Mutating a nanobody against a double zinc ribbon

The target is a double zinc ribbon from Planctomycetota.

Target sequence: MLTIGTCRLCGAGPLGLRRCGVCRRVVVLCDECDAAWPTADTGVRPTYSIEGDMPCPGCRASLVSDGSGWATRDEALEASWDIPMDGLREVPANDPAPPLRGN

Starting nanobody (numbered sequentially along the chain): QVQLQESGGGLVQPGGSLRLSCAASGSSGPPPMMGWYRQDPGKGRELVALIFILGAAVYAGSVKGRFTISRDNAKNTVYLEMSSLKPEDTAVYYCNALERISPTKKEAFWGQGTQVTVSS

Modelled complex:
Amino acid sequence: MLTIGTCRLCGAGPLGLRRCGVCRRVVVLCDECDAAWPTADTGVRPTYSIEGDMPCPGCRASLVSDGSGWATRDEALEASWDIPMDGLREVPANDPAPPLRGN
Amino acid sequence: QVQLQESGGGLVQPGGSLRLSCAASGSSGPPPMMGWYRQDPGKGRELVALIFILGAAVYAGSVKGRFTISRDNAKNTVYLEMSSLKPEDTAVYYCNALERISPTKKEAFWGQGTQVTVSS
């Protein structure tokens, strides 16, 4: 996944660029705590997980349904993503898990 | 599997205070997000408050300024301090936690609920 850094709400999750399957917007999603933001400004109030589902901050559709996924560089460019593309780095979506104690 | 145990509900007069607690057991570490929902009979569950592992909190507008959520990560426990209670706060309060169940999937886990009744 393309990431903009580490989530400050949980201190562990990569902040990935997530493509909504419905509105096709690229948003920020933490892969650990499910907090989501419509832009790279993670200082504002997030959208959050409801019953294990992830509502898109733009349209409220599921960020984990079919058609959603981690955005490619081309998809981020097409969505007119507002942060410098040189600030993005690619990480595995799910690193091999440490023992079930988190970090 | 994660199990959630609520406590601290009860009957209280308008303007009174209660403290709810919810302990998580069976998890491998502090849940990334914990919180409280409430439910009136015949309605869906409504968010009350959420707290992330580093202490950031989100509140429903109806409780902001009256309720405070906190957590103790060493005990895997979330608290809801309720003050200035109103009759409309009467509901069953459910503890909630987010837990990763596979490399690609997280699920919400729920307690059985604790009744809060605000009545004179």

All structures and binding outcomes here were computed rather than measured.

1. Changing the nanobody's Lys106 to Tyr, in CDR3, gave a variant that ranked far lower than the parent (the best design so far). The lysine had formed salt bridges with target Asp31 and Asp34, hydrogen-bonded to the Asp31 backbone and lain against Glu32. The variant could not be placed reliably on the target, but a neutral ring is probably a poor substitute for a flexible cation among these acidic residues.

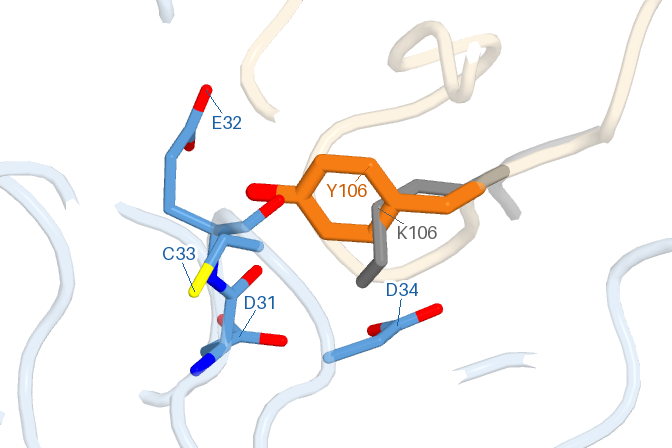
Lys106 to Tyr, laid onto the parent's pose near target Asp31, Glu32, Cys33 and Asp34, with the old side chain gray, the new one orange and the target blue. In every panel, a dashed line is a polar contact in that particular model; some don't hold up in repeat predictions, and the text doesn't count them.

2. Arg100 to Met, also in CDR3, ranked far lower. The arginine had paired with target Asp31 and Glu32 and donated a hydrogen bond to the Asp31 backbone. Methionine keeps much of the length but offers neither charge nor a side-chain donor, which likely mattered, although no dependable binding mode emerged to confirm it.

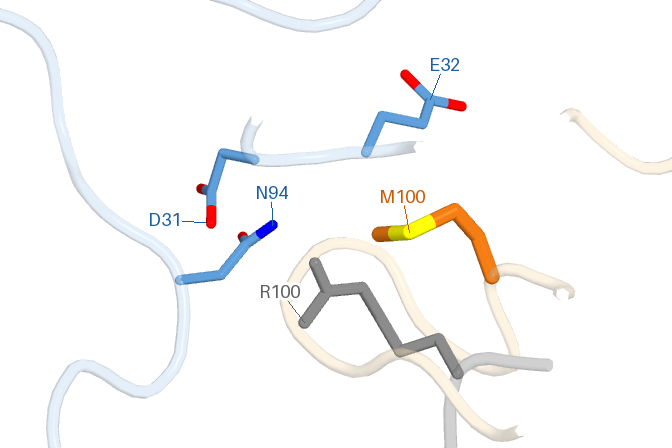
Arg100 to Met, with target Asp31, Glu32 and Asn94.

3. With Phe52 to Met in CDR2, the variant ranked far below the parent. The phenyl ring had rested on a nonpolar patch made of target Leu9, Cys33 and Ala35. The variant's placement was uncertain, so I can only infer that a thin, flexible chain covers this patch less well than a broad ring.

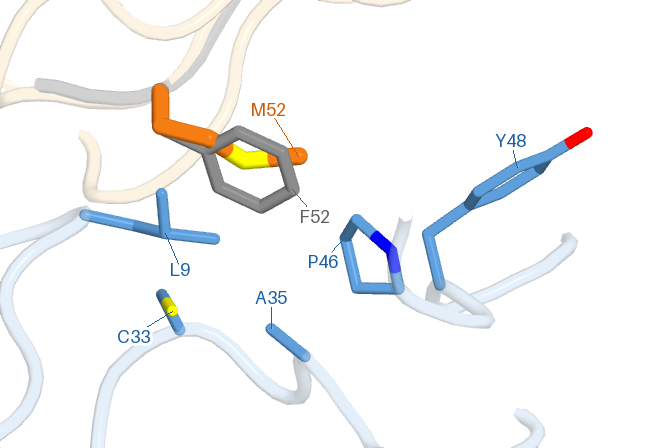
Phe52 to Met, laid onto the parent's pose, with target Leu9, Cys33, Ala35, Pro46 and Tyr48.

4. Ser28 to Trp in CDR1 and Leu50 to Tyr in CDR2 together ranked lower. Ser28 had made no consistent contact with the target, while Leu50 had sat against target Tyr48. Both mutations add aromatic bulk, but without a trustworthy model of the complex or a test of either alone, the blame cannot be assigned.

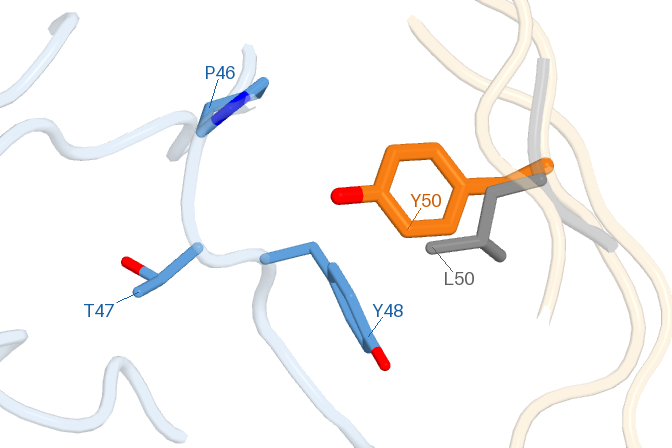
Leu50 to Tyr, with target Pro46, Thr47 and Tyr48.

5. The variant with Arg100 to Thr ranked far lower. Threonine can hydrogen-bond, but it is short and neutral, so it cannot reproduce the arginine's salt bridges to target Asp31 and Glu32. The prediction did not settle on a binding mode. Taken with methionine, this suggested that neither length nor polarity alone was enough here.

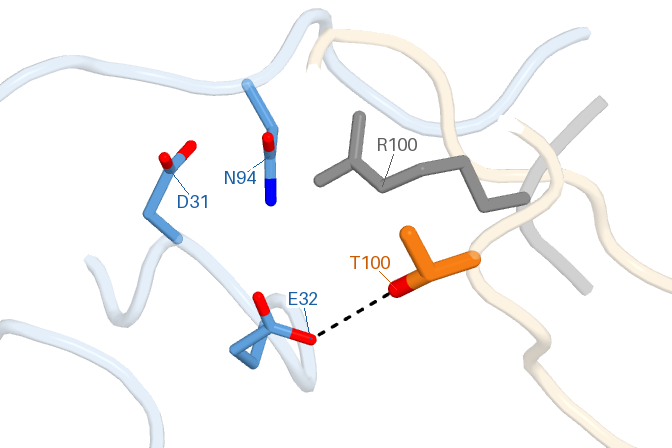
Arg100 to Thr, with target Asp31, Glu32 and Asn94.

6. Val58 to Glu in CDR2, combined with Ala108 to Tyr in CDR3, ranked higher and became the new parent. Glu58 kept the valine's contact with target Tyr48 and added a salt bridge to Arg45. Where Ala108 had touched target Glu51, Tyr108 hydrogen-bonded to Asp34 and Ser49 and lay against Gly52, Ala97 and Leu100. The nanobody also shifted on the target. Its framework Tyr37 now met target Glu51 and hydrogen-bonded to that residue's backbone, while its Lys106 traded close packing with target Asp34 for packing with Asp31. Both new side chains found complementary partners, but this variant could not divide the credit between them.

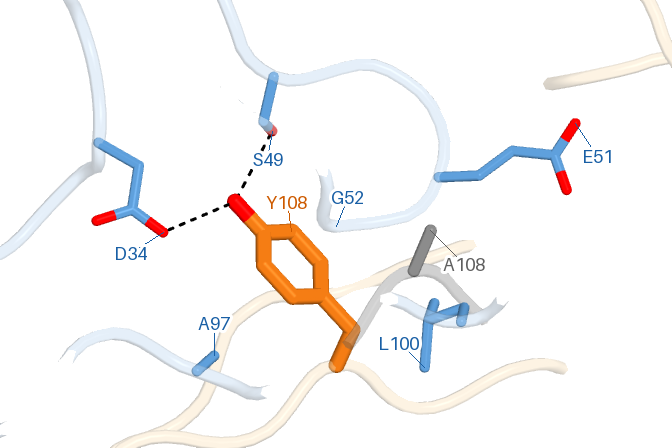
Ala108 to Tyr, with target Asp34, Ser49, Glu51, Gly52, Ala97 and Leu100.

7. On this new parent, Arg100 to Tyr ranked lower. The arginine by now formed a salt bridge with target Glu32 and a hydrogen bond with Asn94. Tyrosine reached and hydrogen-bonded to both, but without the charge pairing, which was the likely cost. Elsewhere, the nanobody's Tyr37 and Tyr108 gained contacts with target Ser49, and its Lys106 lost its packing against target Asp31.

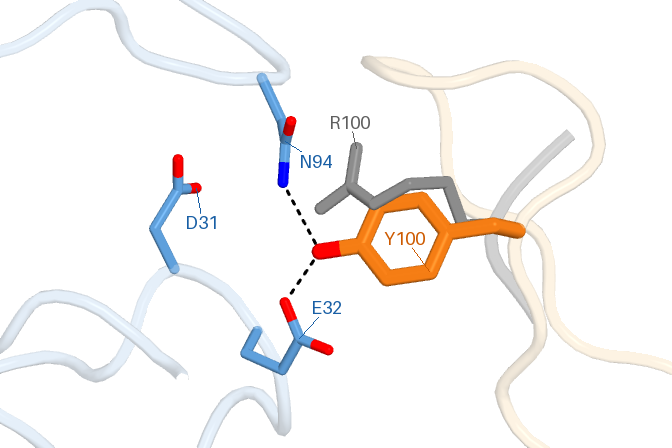
Arg100 to Tyr, with target Asp31, Glu32 and Asn94.

8. Ile53 to Leu in CDR2 ranked higher and was carried forward. Both isomers leaned on target Cys10, and the neighbouring nanobody residue Leu54 picked up a contact with target Gly11. Moving the branch point away from the backbone may have let CDR2 settle more closely against this target loop.

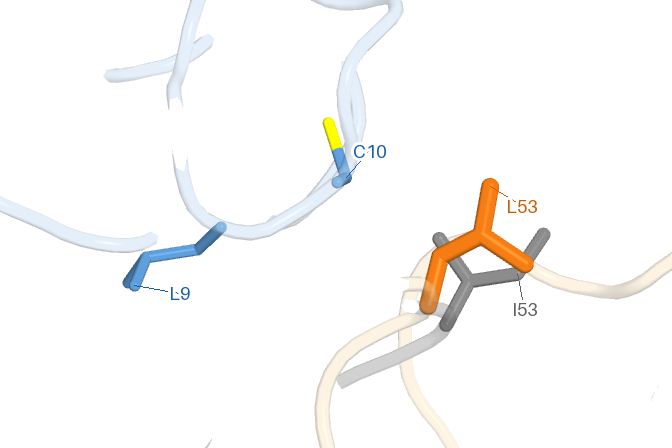
Ile53 to Leu, with target Leu9 and Cys10.

9. Pro103 to Ser in CDR3 left the ranking about level, so the parent kept its proline. Either residue only grazed target Asn94. This position seemed to lie at the rim of the interface, where exchanging a rigid ring for a small polar group had little to alter.

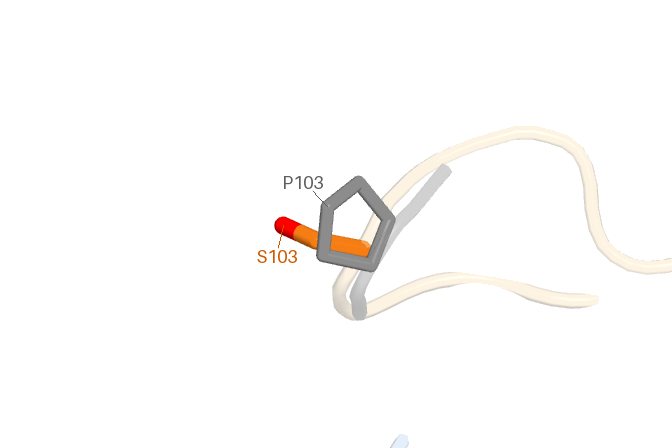
Pro103 to Ser, with no target residue close enough to be drawn.

10. Mutating the nanobody's Pro32 to Ala, in CDR1, produced a higher-ranking variant, which took over as parent. Alanine touched target Glu32 and Cys33 just as proline had, so the contacts did not explain the gain. A smaller side chain or a less constrained backbone may have fitted this spot more comfortably.

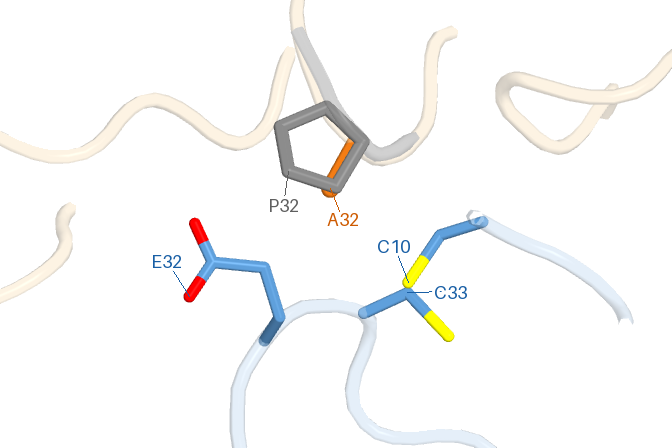
Nanobody Pro32 to Ala, with target Cys10, Glu32 and Cys33.

11. Ala32 to Ile ranked lower. Isoleucine still touched target Glu32 and Cys33, but other parts of the interface loosened. The nanobody's Lys106 lost its salt bridge to target Asp31, though it gained a hydrogen bond to the target's Glu32 backbone. Nanobody Leu98 and Glu58 also lost their packing against target Asp34 and Arg45, respectively. The extra bulk probably nudged the partners out of alignment, consistent with alanine having outranked proline.

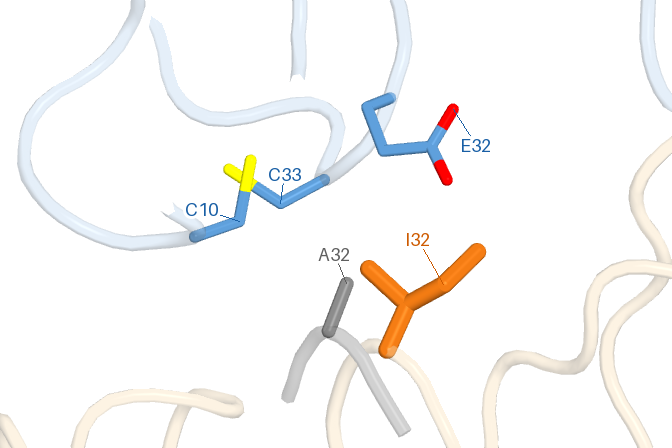
Nanobody Ala32 to Ile, with target Cys10, Glu32 and Cys33.

12. Tyr108 to Gly ranked far lower than the parent. The tyrosine's hydrogen bonds to target Asp34 and Ser49 and its contact with Gly52 vanished, and glycine made no lasting contact in their place. Further along CDR3, Thr104 lost a backbone hydrogen bond with target Asp95, and Arg100 switched its hydrogen bond from target Asn94 to the Asp31 backbone. The tyrosine apparently helped to position the whole loop, although glycine's flexibility may have added to the damage.

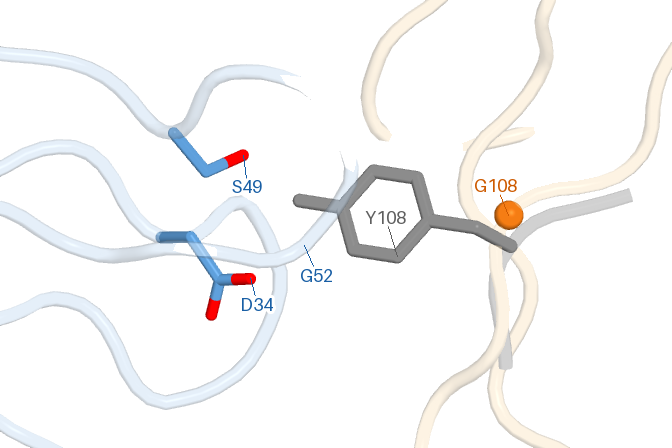
Tyr108 to Gly, with target Asp34, Ser49 and Gly52.

13. Pairing Leu50 to Met with Tyr108 to Gly also ranked far lower. Met50 kept the leucine's contact with target Tyr48, while Gly108 again offered the target nothing steady. Nanobody Tyr37 came away from target Glu51, and Thr104 lost its bond to target Asp95. New hydrogen bonds, from the nanobody's Tyr59 backbone to target Arg45 and from its Arg100 to the target's Asp31 backbone, did not compensate. Since glycine alone had caused a large drop, this said little about methionine.

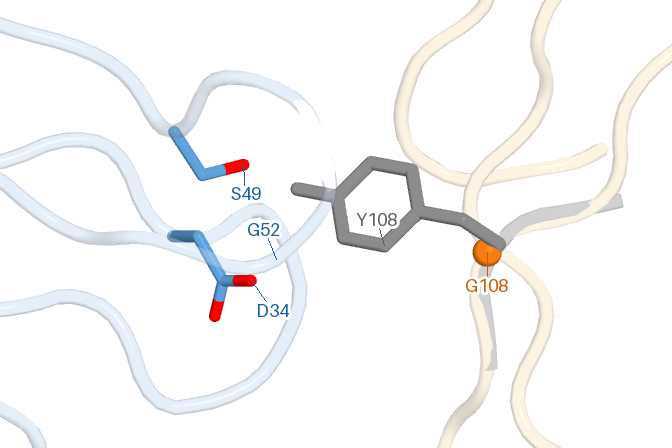
Tyr108 to Gly in the double variant, with target Asp34, Ser49 and Gly52.

14. A lower rank followed Arg100 to His. Histidine lay against target Glu32 and hydrogen-bonded to it, but the salt bridge and the bond to target Asn94 were gone. Histidine is shorter than arginine and mostly uncharged at neutral pH. Like Met, Thr and Tyr, it lacked a dependable positive charge, the simplest explanation for all four results.

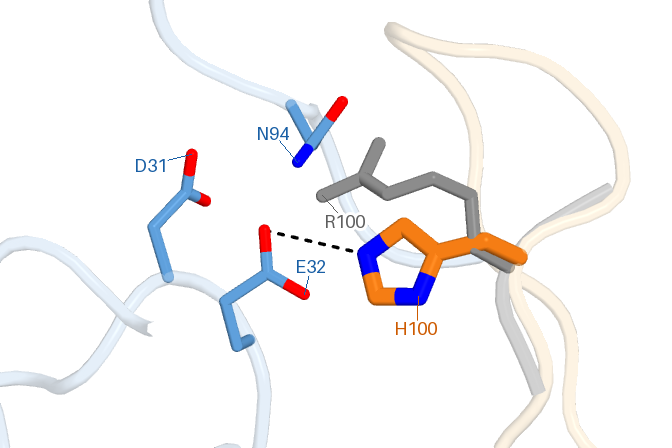
Arg100 to His, with target Asp31, Glu32 and Asn94.

15. Glu58 to Gln ranked below the parent. Glutamine has nearly the same shape and still lay against target Arg45 and Tyr48, but the salt bridge to Arg45 became a neutral hydrogen bond. A new contact between the nanobody's framework Trp110 and target Leu100 did not make up for it. This close comparison suggested that the negative charge itself was useful.

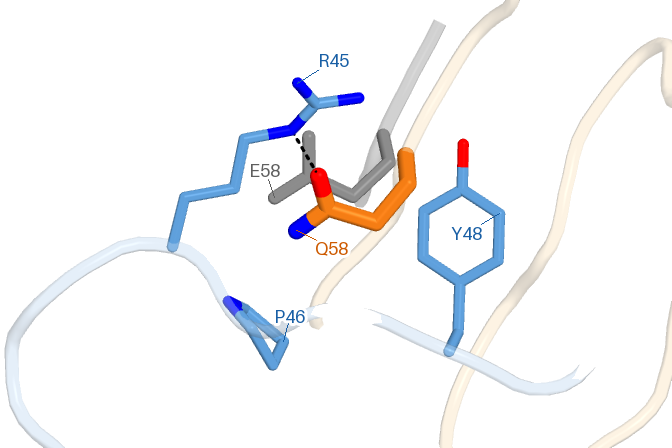
Glu58 to Gln, with target Arg45, Pro46 and Tyr48.

16. The Phe52 to His variant ranked far lower. Histidine still touched target Leu9 and Cys33, but it lost Ala35 and met Tyr48 instead. Its smaller, polar ring was presumably a poor match for the nonpolar patch. Methionine had offered hydrophobicity without a ring and histidine a ring with little hydrophobicity, so the site seemed to need both.

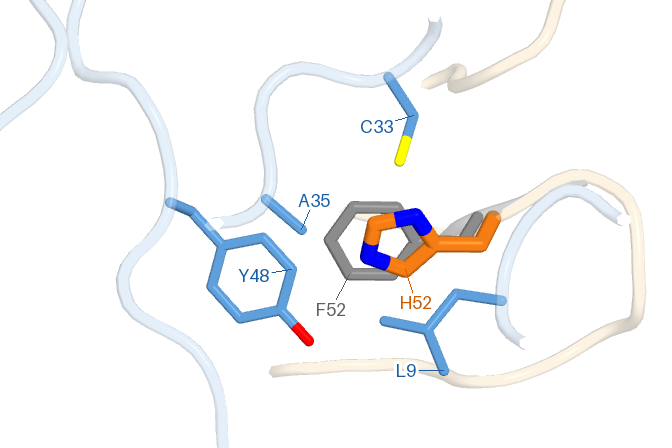
Phe52 to His, with target Leu9, Cys33, Ala35 and Tyr48.

The best design overall was the one from variant 10, carrying Pro32 to Ala, Ile53 to Leu, Val58 to Glu and Ala108 to Tyr. It ranked far higher than the starting nanobody, and its interface was predicted with moderate confidence.

Final sequence: QVQLQESGGGLVQPGGSLRLSCAASGSSGPPAMMGWYRQDPGKGRELVALIFLLGAAEYAGSVKGRFTISRDNAKNTVYLEMSSLKPEDTAVYYCNALERISPTKKEYFWGQGTQVTVSS

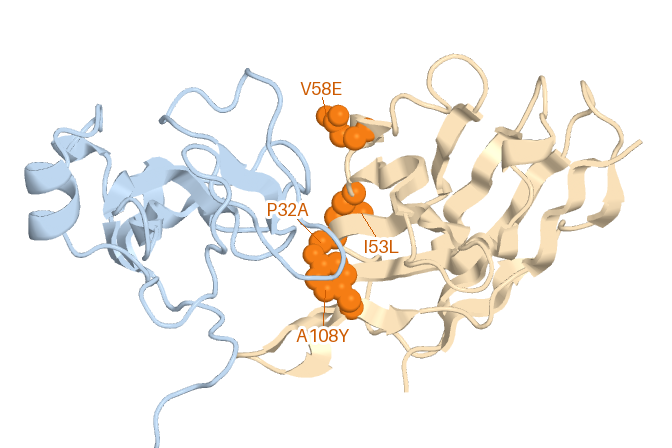
The whole final complex, with the target pale blue, the nanobody pale orange and the side chains that differ from the start as orange spheres.

For this target, the predictions favored matched charges around a nonpolar patch. The target's acidic Asp31, Glu32 and Asp34 were best met by the nanobody's Arg100 and Lys106, and target Arg45 by a glutamate at nanobody position 58. The patch of target Leu9, Cys33 and Ala35 preferred a hydrophobic aromatic, Phe52. At nanobody position 108, tyrosine supplied both a ring to rest on target Gly52 and the reach to hydrogen-bond with Asp34 and Ser49.

Fit mattered at the nanobody's supporting positions, where small Ala32 was favored against target Glu32 and Cys33, and Leu53 against target Cys10. Its Leu47 and Leu50 covered target Tyr48 and its Leu54 lay along target Leu9 to Gly11, though none of these was tested alone. Position 103 tolerated serine. On the nanobody side, the predictions argued against neutral residues at 58, 100 or 106, a flexible or polar replacement at 52, branched bulk at 32, and removing the side chain at 108.